The target was the cation:proton antiporter regulatory subunit from Evansella clarkii, or possibly one domain of it.

Target sequence: MTDLPGVGKKVSFINGEEKLIVMIFHYTGKRELYFFEDYEDDDPIFTFKLSTEEANQLGAQFLGAALGPETGIDRERMKKIQKQAVVEWLDITKHSSFAGNSFGELNKLTPTGISILGIFRNDDFIASPDENSLLEIKDTLMLVGKRALVKEFIRSCEEVN

Starting binder: DKTPYRFLLKDVDGDIYILEGEFDEKQYKALMLAAQFKANAAETESEQVFWLQIFEKLLEAEQ

Modelled complex:
């Protein structure tokens, strides 16, 4: 972050496609965004001006946090932003409690809040496997759900009886 | 070879979700395929929009 005397502060960001965004945070509370096609360009291809309120709204959506004083209504919206899901992978081994079971049987044992999206087998992904499909050793399950639930489910499936 | 990803998603009701994961190339493409299947099979607009957003964000971030 660079100080611009008499104006505000400047922040530069380059994304994974080598596109540059220059952000000016004015002391007045206004924000300016300058978009460059290439980080070495002298001229932006687009500029975007935000009021303080607009910048707070946009920032809250990007980061899941309020970037300034907000009402209780805005805090309720921010709580919704904190919902978190993870995608995780579960390998089926000879020690897995459900090895040799059907996919339908495994689905019935899966806790509410976790979804099994499919099966990796032989470098292929089987989306929406048939309920009668048998789980094979070296299969990998793709799971989605809340982090804590998925983590606990994986631990329970990897425990040796 | 696994890359961490974090996506912010918005459903039709305005709820915001964070989707996180680490994927290698095969896993990344599998998630795109799964999201496409889920979107196509969705029984509600909310479910469809959720999975379509995941698919589109994976396309945008594809290596």
């Amino acid at each position: 972050m660079t100080d611009l005397p008499g104006v505000g502060k400047k922040v530069s960001f380059i994304n994974g496609e080598e596109k540059l965004i220059v952000m000016i945070f004015h002391y007045t509370g206004k924000r300016e965004l300058y978009f460059f096609e290439d980080y070495e360009d002298d001229d932006p291809i687009f500029t975007f001006k935000l009021s303080t309120e607009e910048a707070n709204q946009l920032g809250a959506q990007f980061l899941g946090a309020a970037l300034g004083p907000e009402t209780g209504i805005d805090r309720e919206r921010m709580k919704k932003i904190q919902k978190q899901a993870v995608v995780e992978w579960l390998d089926i081994t000879k020690h897995s409690s459900f090895a040799g079971n059907s996919f339908g049987e495994l689905n019935k044992l899966t806790p509410t809040g976790i979804s099994i999206l499919g099966i990796f087998r032989n470098d292929d992904f089987i989306a929406s496997p048939d309920e009668n499909s048998l789980l094979e050793i070296k299969d990998t399950l793709m799971l989605v759900g809340k982090r804590a639930l998925v983590k606990e489910f994986i631990r329970s499936c990897e425990e040796v009886n | 070879d696994k890359t961490p990803y974090r996506f912010l998603l918005k459903d039709v009701d305005g709820d915001i979700y964070i989707l996180e994961g680490e994927f290698d190339e095969k896993q990344y493409k599998a998630l795109m395929l799964a999201a496409q299947f889920k979107a196509n099979a969705a029984e509600t607009e909310s479910e469809q929009v959720f999975w379509l957003q995941i698919f589109e964000k994976l396309l945008e971030a594809e290596q």

All structures and changes in binding described here were predicted by computer, not measured.

Round 1 tried L8E+F23L, in the binder's first and second strands. The starting design, the first template, had no reliable placement on the target, so neither old residue had known contacts. The predicted hold on the target was looser. The variant could not be placed either, leaving no contacts to explain the result.

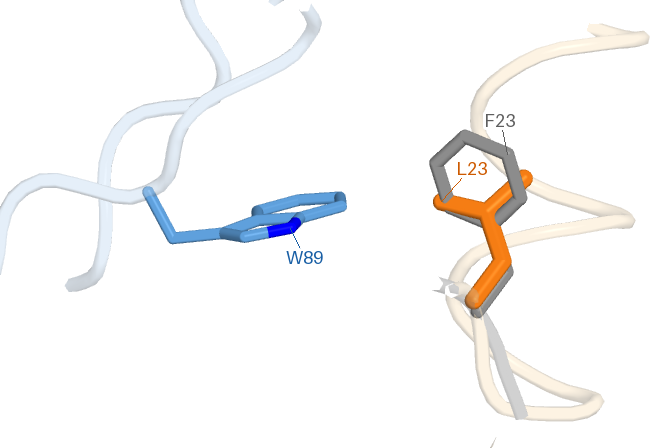
F23L near target W89, with the old binder overlaid on the new pose (old side chain gray, new one orange, target residues blue). The close-ups each come from a single predicted structure, whose polar contacts are dashed; the discussion ignores those that don't recur across predictions.

Round 2 made Q27V+F37Y in the binder's first helix, again with no known contacts to start from. Judged against the template, the pair conferred diminished predicted binding. Its position on the target remained uncertain, and both changes were dropped.

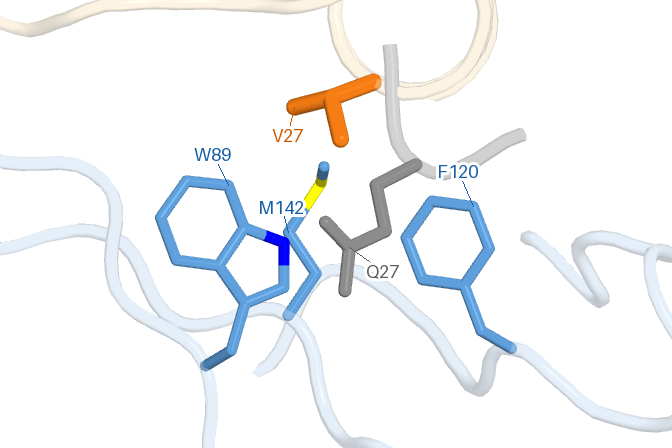
Q27V near target W89, F120 and M142.

Round 3 combined V12G+D13N+I16P+Y17W, covering a binder loop and the second strand, where contacts were still undefined. Here predicted binding got better, and this became the template. A credible pose emerged, with binder P16 against target I81 and binder W17 against target K83, Q84, A85 and K146. The broad indole plausibly suited the aliphatic stems of those long polar side chains. Binder G12 and N13 made no lasting contact but may have reshaped the loop, so no single change could take the credit.

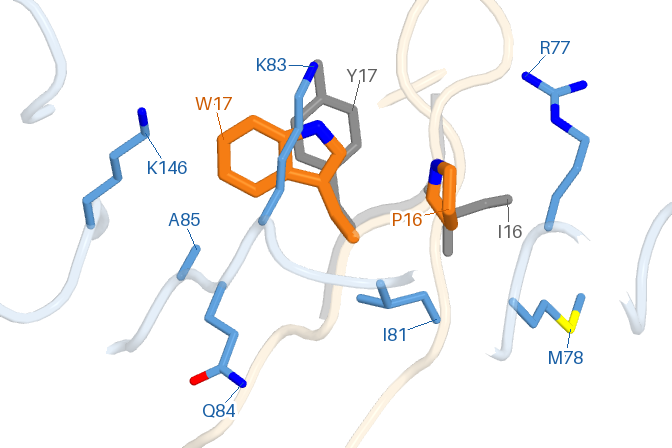
Y17W and I16P near target I81, K83, Q84, A85 and K146, with the old binder overlaid on the new pose.

Round 4 tried A30T+K38F in the first helix. Binder A30 sat against target F120 and F125, and binder K38 lay on target L117. The modelled hold was far looser, and the pose became unreliable. A branched threonine may have crowded the aromatic pair, or a rigid ring may have fitted poorly where lysine could bend.

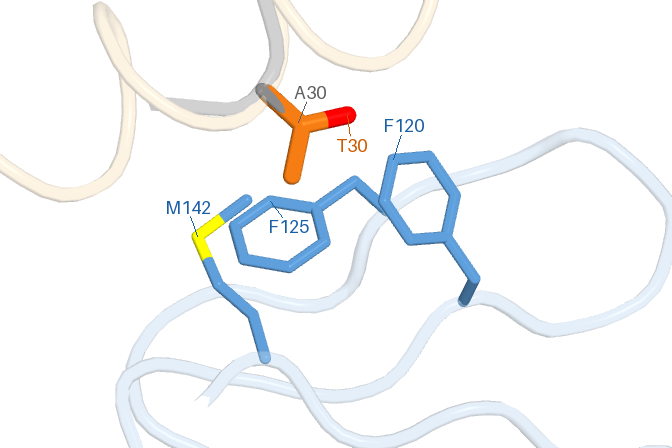
A30T near target F120, F125 and M142, with the variant overlaid on the earlier pose.

Round 5 made E22V+A34G. Binder E22, in the second strand, grazed target W89, while binder A34, in the first helix, rested on target L117 and F125. Against the template, these conferred greatly improved predicted binding, and both were kept. V22 and G34 only brushed those same partners, but the pose shifted and binder W51 gained contact with target S115. Binder W17 lost target A85, and binder K26 lost its salt bridge to target D123. Removing a methyl group may have let the helix settle differently, though the valine, which favors strands, could also have helped.

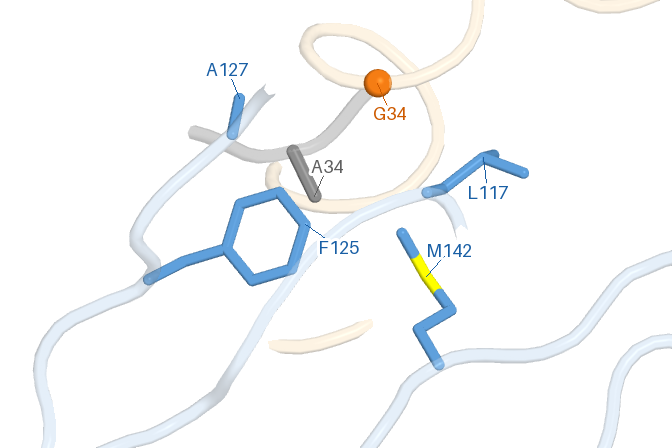
A34G near target L117, F125, A127 and M142.

Round 6 tried E20A+Q63N. Binder E20 formed backbone hydrogen bonds with target A85 and V87 and a salt bridge with target R147, while the binder's terminal Q63 skimmed target Q57. Predicted binding stayed about where it was, so the template stood. A20 kept the backbone bonds without the salt bridge, N63 had no stable partner, and binder R6 picked up target L67 and M78. The salt bridge therefore looked dispensable, unless those gains masked its loss.

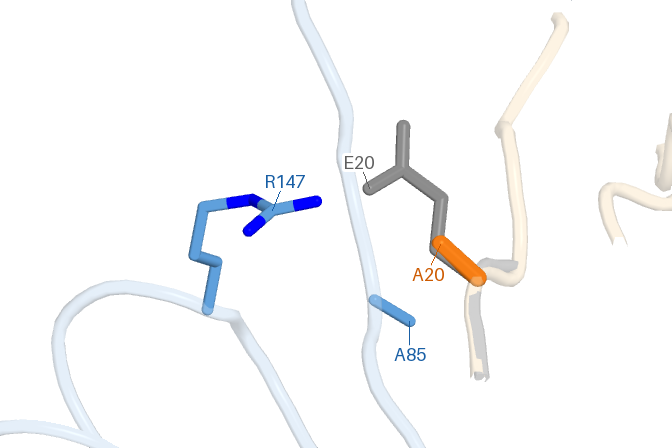
E20A near target A85 and R147, with the old binder overlaid on the new pose.

Round 7 made L31N+A35P in the first helix. Binder L31 nestled against target V87 and M142, and binder A35 just reached target L117. The computed hold was far looser, with no dependable pose. Asparagine put a polar amide at a hydrophobic patch, and proline tends to break helices, so either could have been responsible.

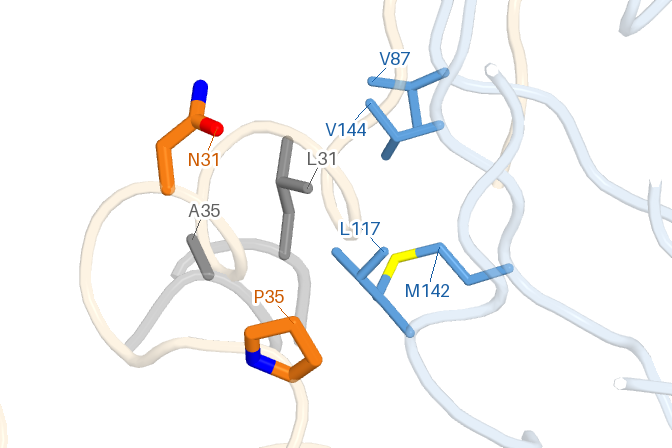
L31N and A35P near target V87, L117, M142 and V144, with the variant overlaid on the earlier pose.

Round 8 tried L8P+F37V. Binder L8 lightly touched target R77, M78 and I81, and binder F37 covered target A127 and S128. Compared with the template, the pair conferred essentially no change in predicted binding and was not kept. P8 had no lasting contact, and V37 retained only target A127. The pose shifted, with binder P16 losing target I81 and binder I18 no longer resting on target M78 and I81. Those contacts were apparently not essential.

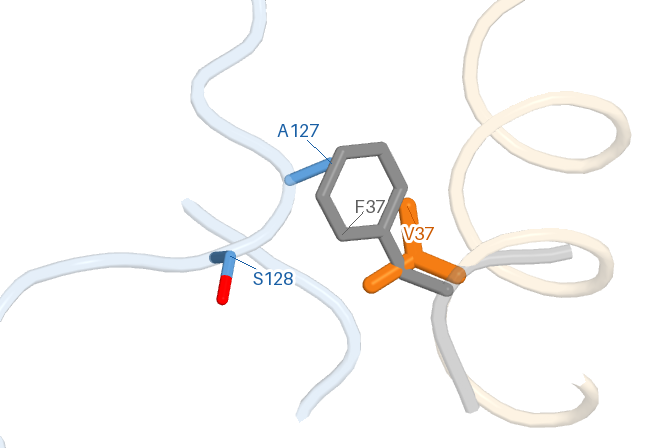
F37V near target A127 and S128.

Round 9 made K26F+L33F in the first helix. Binder K26 was in slight contact with target F120 and D123, and binder L33 leaned on target A127. Predicted binding got worse. F26 lay against target F120, D123 and D124, but F33 had no steady partner. Losing the contact at position 33 may have mattered, as may exchanging a positive charge for a nonpolar ring beside aspartates.

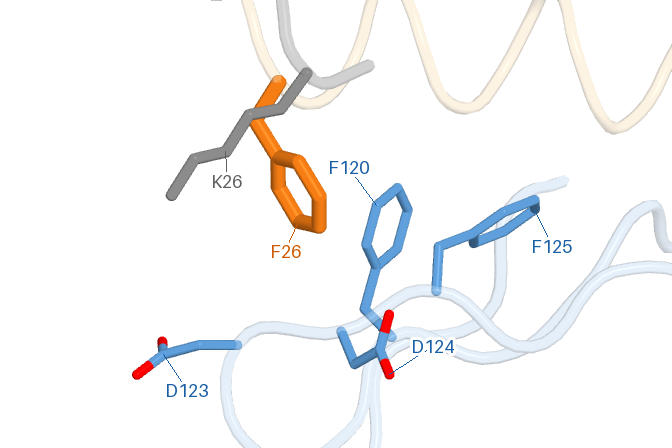
K26F near target F120, D123, D124 and F125.

Round 10 tried L8A+E56D. Binder L8 still brushed target R77, M78 and I81, while binder E56, in the second helix, had no regular contact. The expected hold was looser. Neither new residue engaged the target, and in a shifted pose binder I18 lost its packing against target M78 and I81 while binder W17 regained target A85. Round 8 had tolerated similar losses, so the contacts did not explain this well. Aspartate's weaker preference for helices was one possibility.

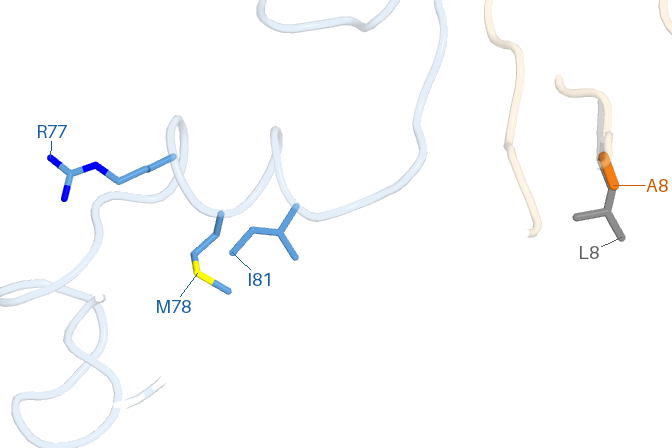
L8A near target R77, M78 and I81.

Round 11 made L31M+E60M. Binder L31 sat on target V87 and M142, and binder E60, in the second helix, grazed target A65, G68 and P69. Judged against the template, they conferred diminished predicted binding. M31 kept leucine's partners and added target L117 and V144, while M60 made no stable contact. Binder W17 regained target A85, but binder L19 lost target V87. The longer methionine may have nudged its neighbor off that patch, despite reaching more of the target itself.

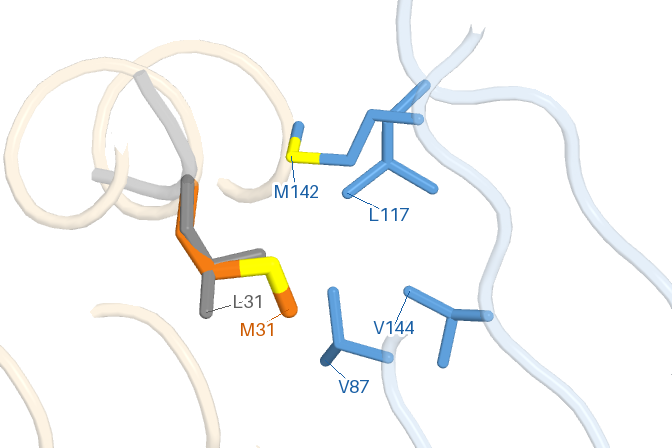
L31M near target V87, L117, M142 and V144.

Round 12 combined L19I+F23M+L33Y+K38R. In the second strand, binder L19 lay along target A85, V86 and V87, and binder F23 met target V87. In the first helix, binder L33 and K38 touched target A127 and L117 respectively. Predicted binding got much worse, and the binder could no longer be placed reliably. Altered branching at 19 or extra bulk at 33 or 38 might have spoiled the fit.

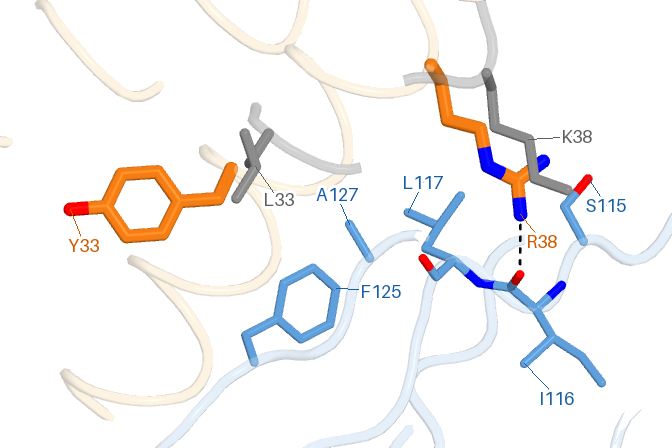
K38R and L33Y near target S115, I116, L117, F125 and A127.

Round 13 tried L8M+E20R+L31N+G34F. Binder L8 skimmed target R77, M78 and I81, and binder E20 paired with the backbone of target A85 and V87 and the charge of target R147. Binder L31 rested on target V87 and M142, and binder G34 brushed target L117 and F125. The modelled hold was far looser, with no trustworthy pose. Arginine could have repelled target R147, asparagine again replaced a hydrophobic contact, and phenylalanine probably had little room at 34.

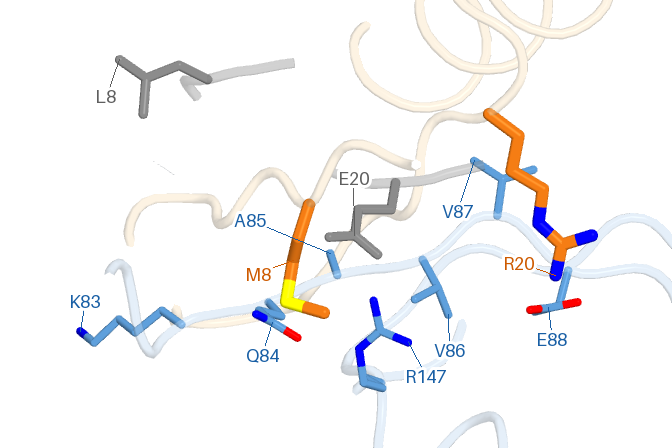
E20R and L8M near target K83, Q84, A85, V86, V87, E88 and R147, with the variant overlaid on the earlier pose.

Round 14 made I18V+A30K. Binder I18 touched target M78 and I81 and formed backbone hydrogen bonds with target K83 and A85, while binder A30 faced target F120 and F125. Relative to the template, the pair conferred sharply diminished predicted binding, and the pose became uncertain. Valine could in principle keep those backbone bonds, so lysine was the likelier problem. Together with round 4, this suggested little space at position 30.

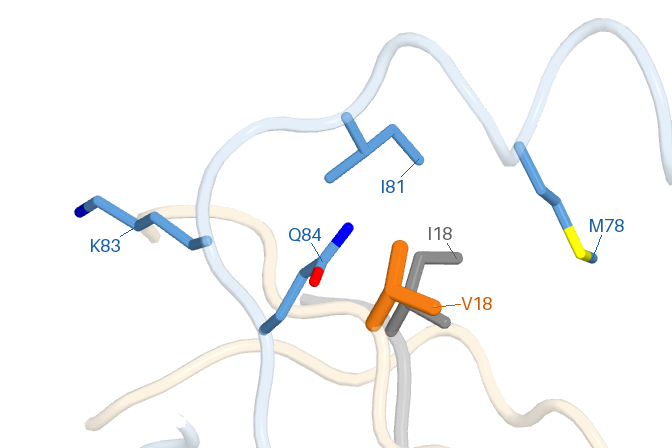
I18V near target M78, I81, K83 and Q84, with the variant overlaid on the earlier pose.

Round 15 tried E20I+F23M in the second strand. Binder E20 had its backbone bonds to target A85 and V87 and its salt bridge to target R147, and binder F23 lay against target V87. Predicted binding got better, making this the new template. I20 kept the backbone bonds and traded the salt bridge for contact with target Q84. M23 settled against target W89, and binder K26 recovered its salt bridge to target D123. Isoleucine may have steadied the strand pairing while flexible methionine fitted the indole. F23M had also been in round 12, where its companions could have hidden any benefit.

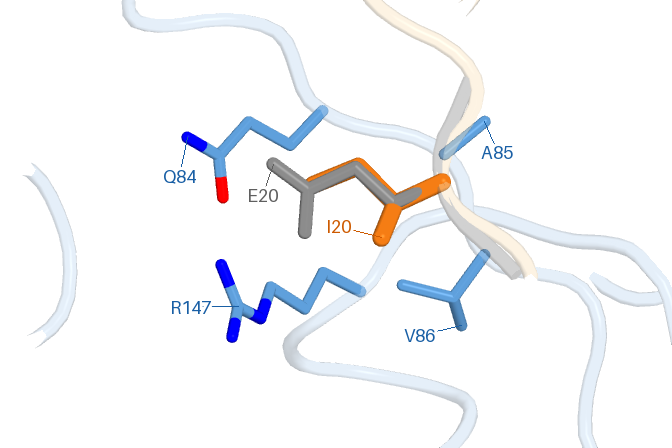
E20I near target Q84, A85, V86 and R147, with the old binder overlaid on the new pose.

Round 16 made D1S+L33A. The binder's terminal D1 had no consistent contact, and binder L33 rested on target A127. The computed hold was looser. Neither new residue engaged the target, so alanine was probably too short to reach. Phenylalanine had lost the same contact in round 9, suggesting that shape mattered as well as size.

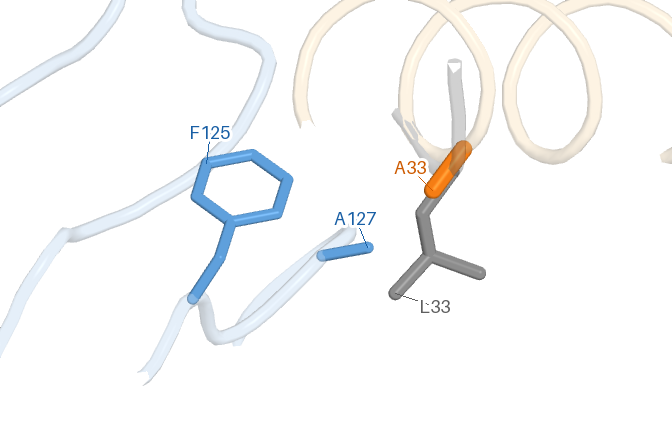
L33A near target F125 and A127.

Round 17 combined D11E+Q27V+F37Y+K38G. Binder D11, in the first strand, grazed target K83. Binder Q27 lay against target W89 and F120, binder F37 against target A127 and S128, and binder K38 against target L117. Judged against the template, the set conferred greatly diminished predicted binding and left no reliable pose. Valine and glycine shortened contacting side chains, and both tend to weaken helices. Q27V+F37Y had also fared poorly in round 2, so that pair may have contributed.

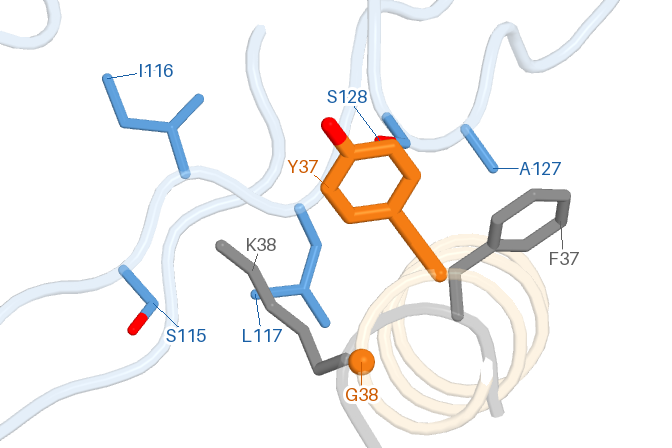
F37Y and K38G near target S115, I116, L117, A127 and S128, with the variant overlaid on the earlier pose.

Round 18 tried P4N+L19I+Q27M+L31Y. Binder P4, in the first strand, had no lasting contact, and binder L19 ran along target A85, V86 and V87. Binder Q27 met target W89 and F120, and binder L31 met target V87 and M142. Predicted binding got much worse, and the placement became doubtful. Tyrosine may have been too large for the leucine site, although L19I, shared with round 12, was also a suspect.

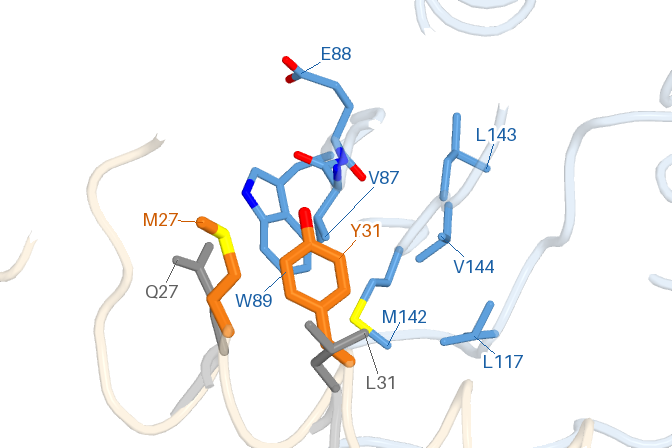
L31Y and Q27M near target V87, W89, L117, M142 and V144, with the variant overlaid on the earlier pose.

The best design was the round 15 template, carrying V12G+D13N+I16P+Y17W+E20I+E22V+F23M+A34G. It had a well-defined modelled interface and was predicted to bind far better than the start.

Final binder: DKTPYRFLLKDGNGDPWILIGVMDEKQYKALMLGAQFKANAAETESEQVFWLQIFEKLLEAEQ

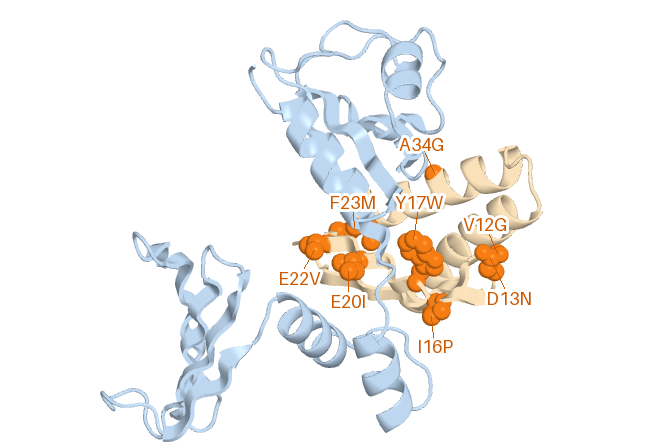
The final complex, with the target pale blue, the binder pale orange and the side chains that differ from the start as orange spheres.

The predictions favored a binder strand paired with the target's strand, through backbone bonds from binder I18 and I20 to target K83, A85 and V87. Along it, they favored proline at 16 beside target I81, tryptophan at 17 over target K83 to A85 and K146, leucine at 19 on target A85 to V87, isoleucine at 20 beside target Q84, and methionine at 23 against target W89. Binder D15 and K26 added salt bridges to target K83 and D123, while one to target R147 seemed optional.

On the first helix, the predictions favored small residues at 30 and 34, facing target F120, F125 and L117. Leucines suited 31, on target V87 and M142, and 33, on target A127. Long, flexible Q27 and K38 lay against target W89/F120 and L117 respectively. Binder F37 covered target A127 and S128, though valine seemed tolerable there, and binder W51 reached from the second helix to target S115, L117 and V144.

The predictions disfavored variants with bulk at 30 or 34, isoleucine at 19, arginine at 20, proline at 35, or any of the replacements tried at 27, 31, 33 and 38. Since no change was tested alone, each of these preferences remained an inference.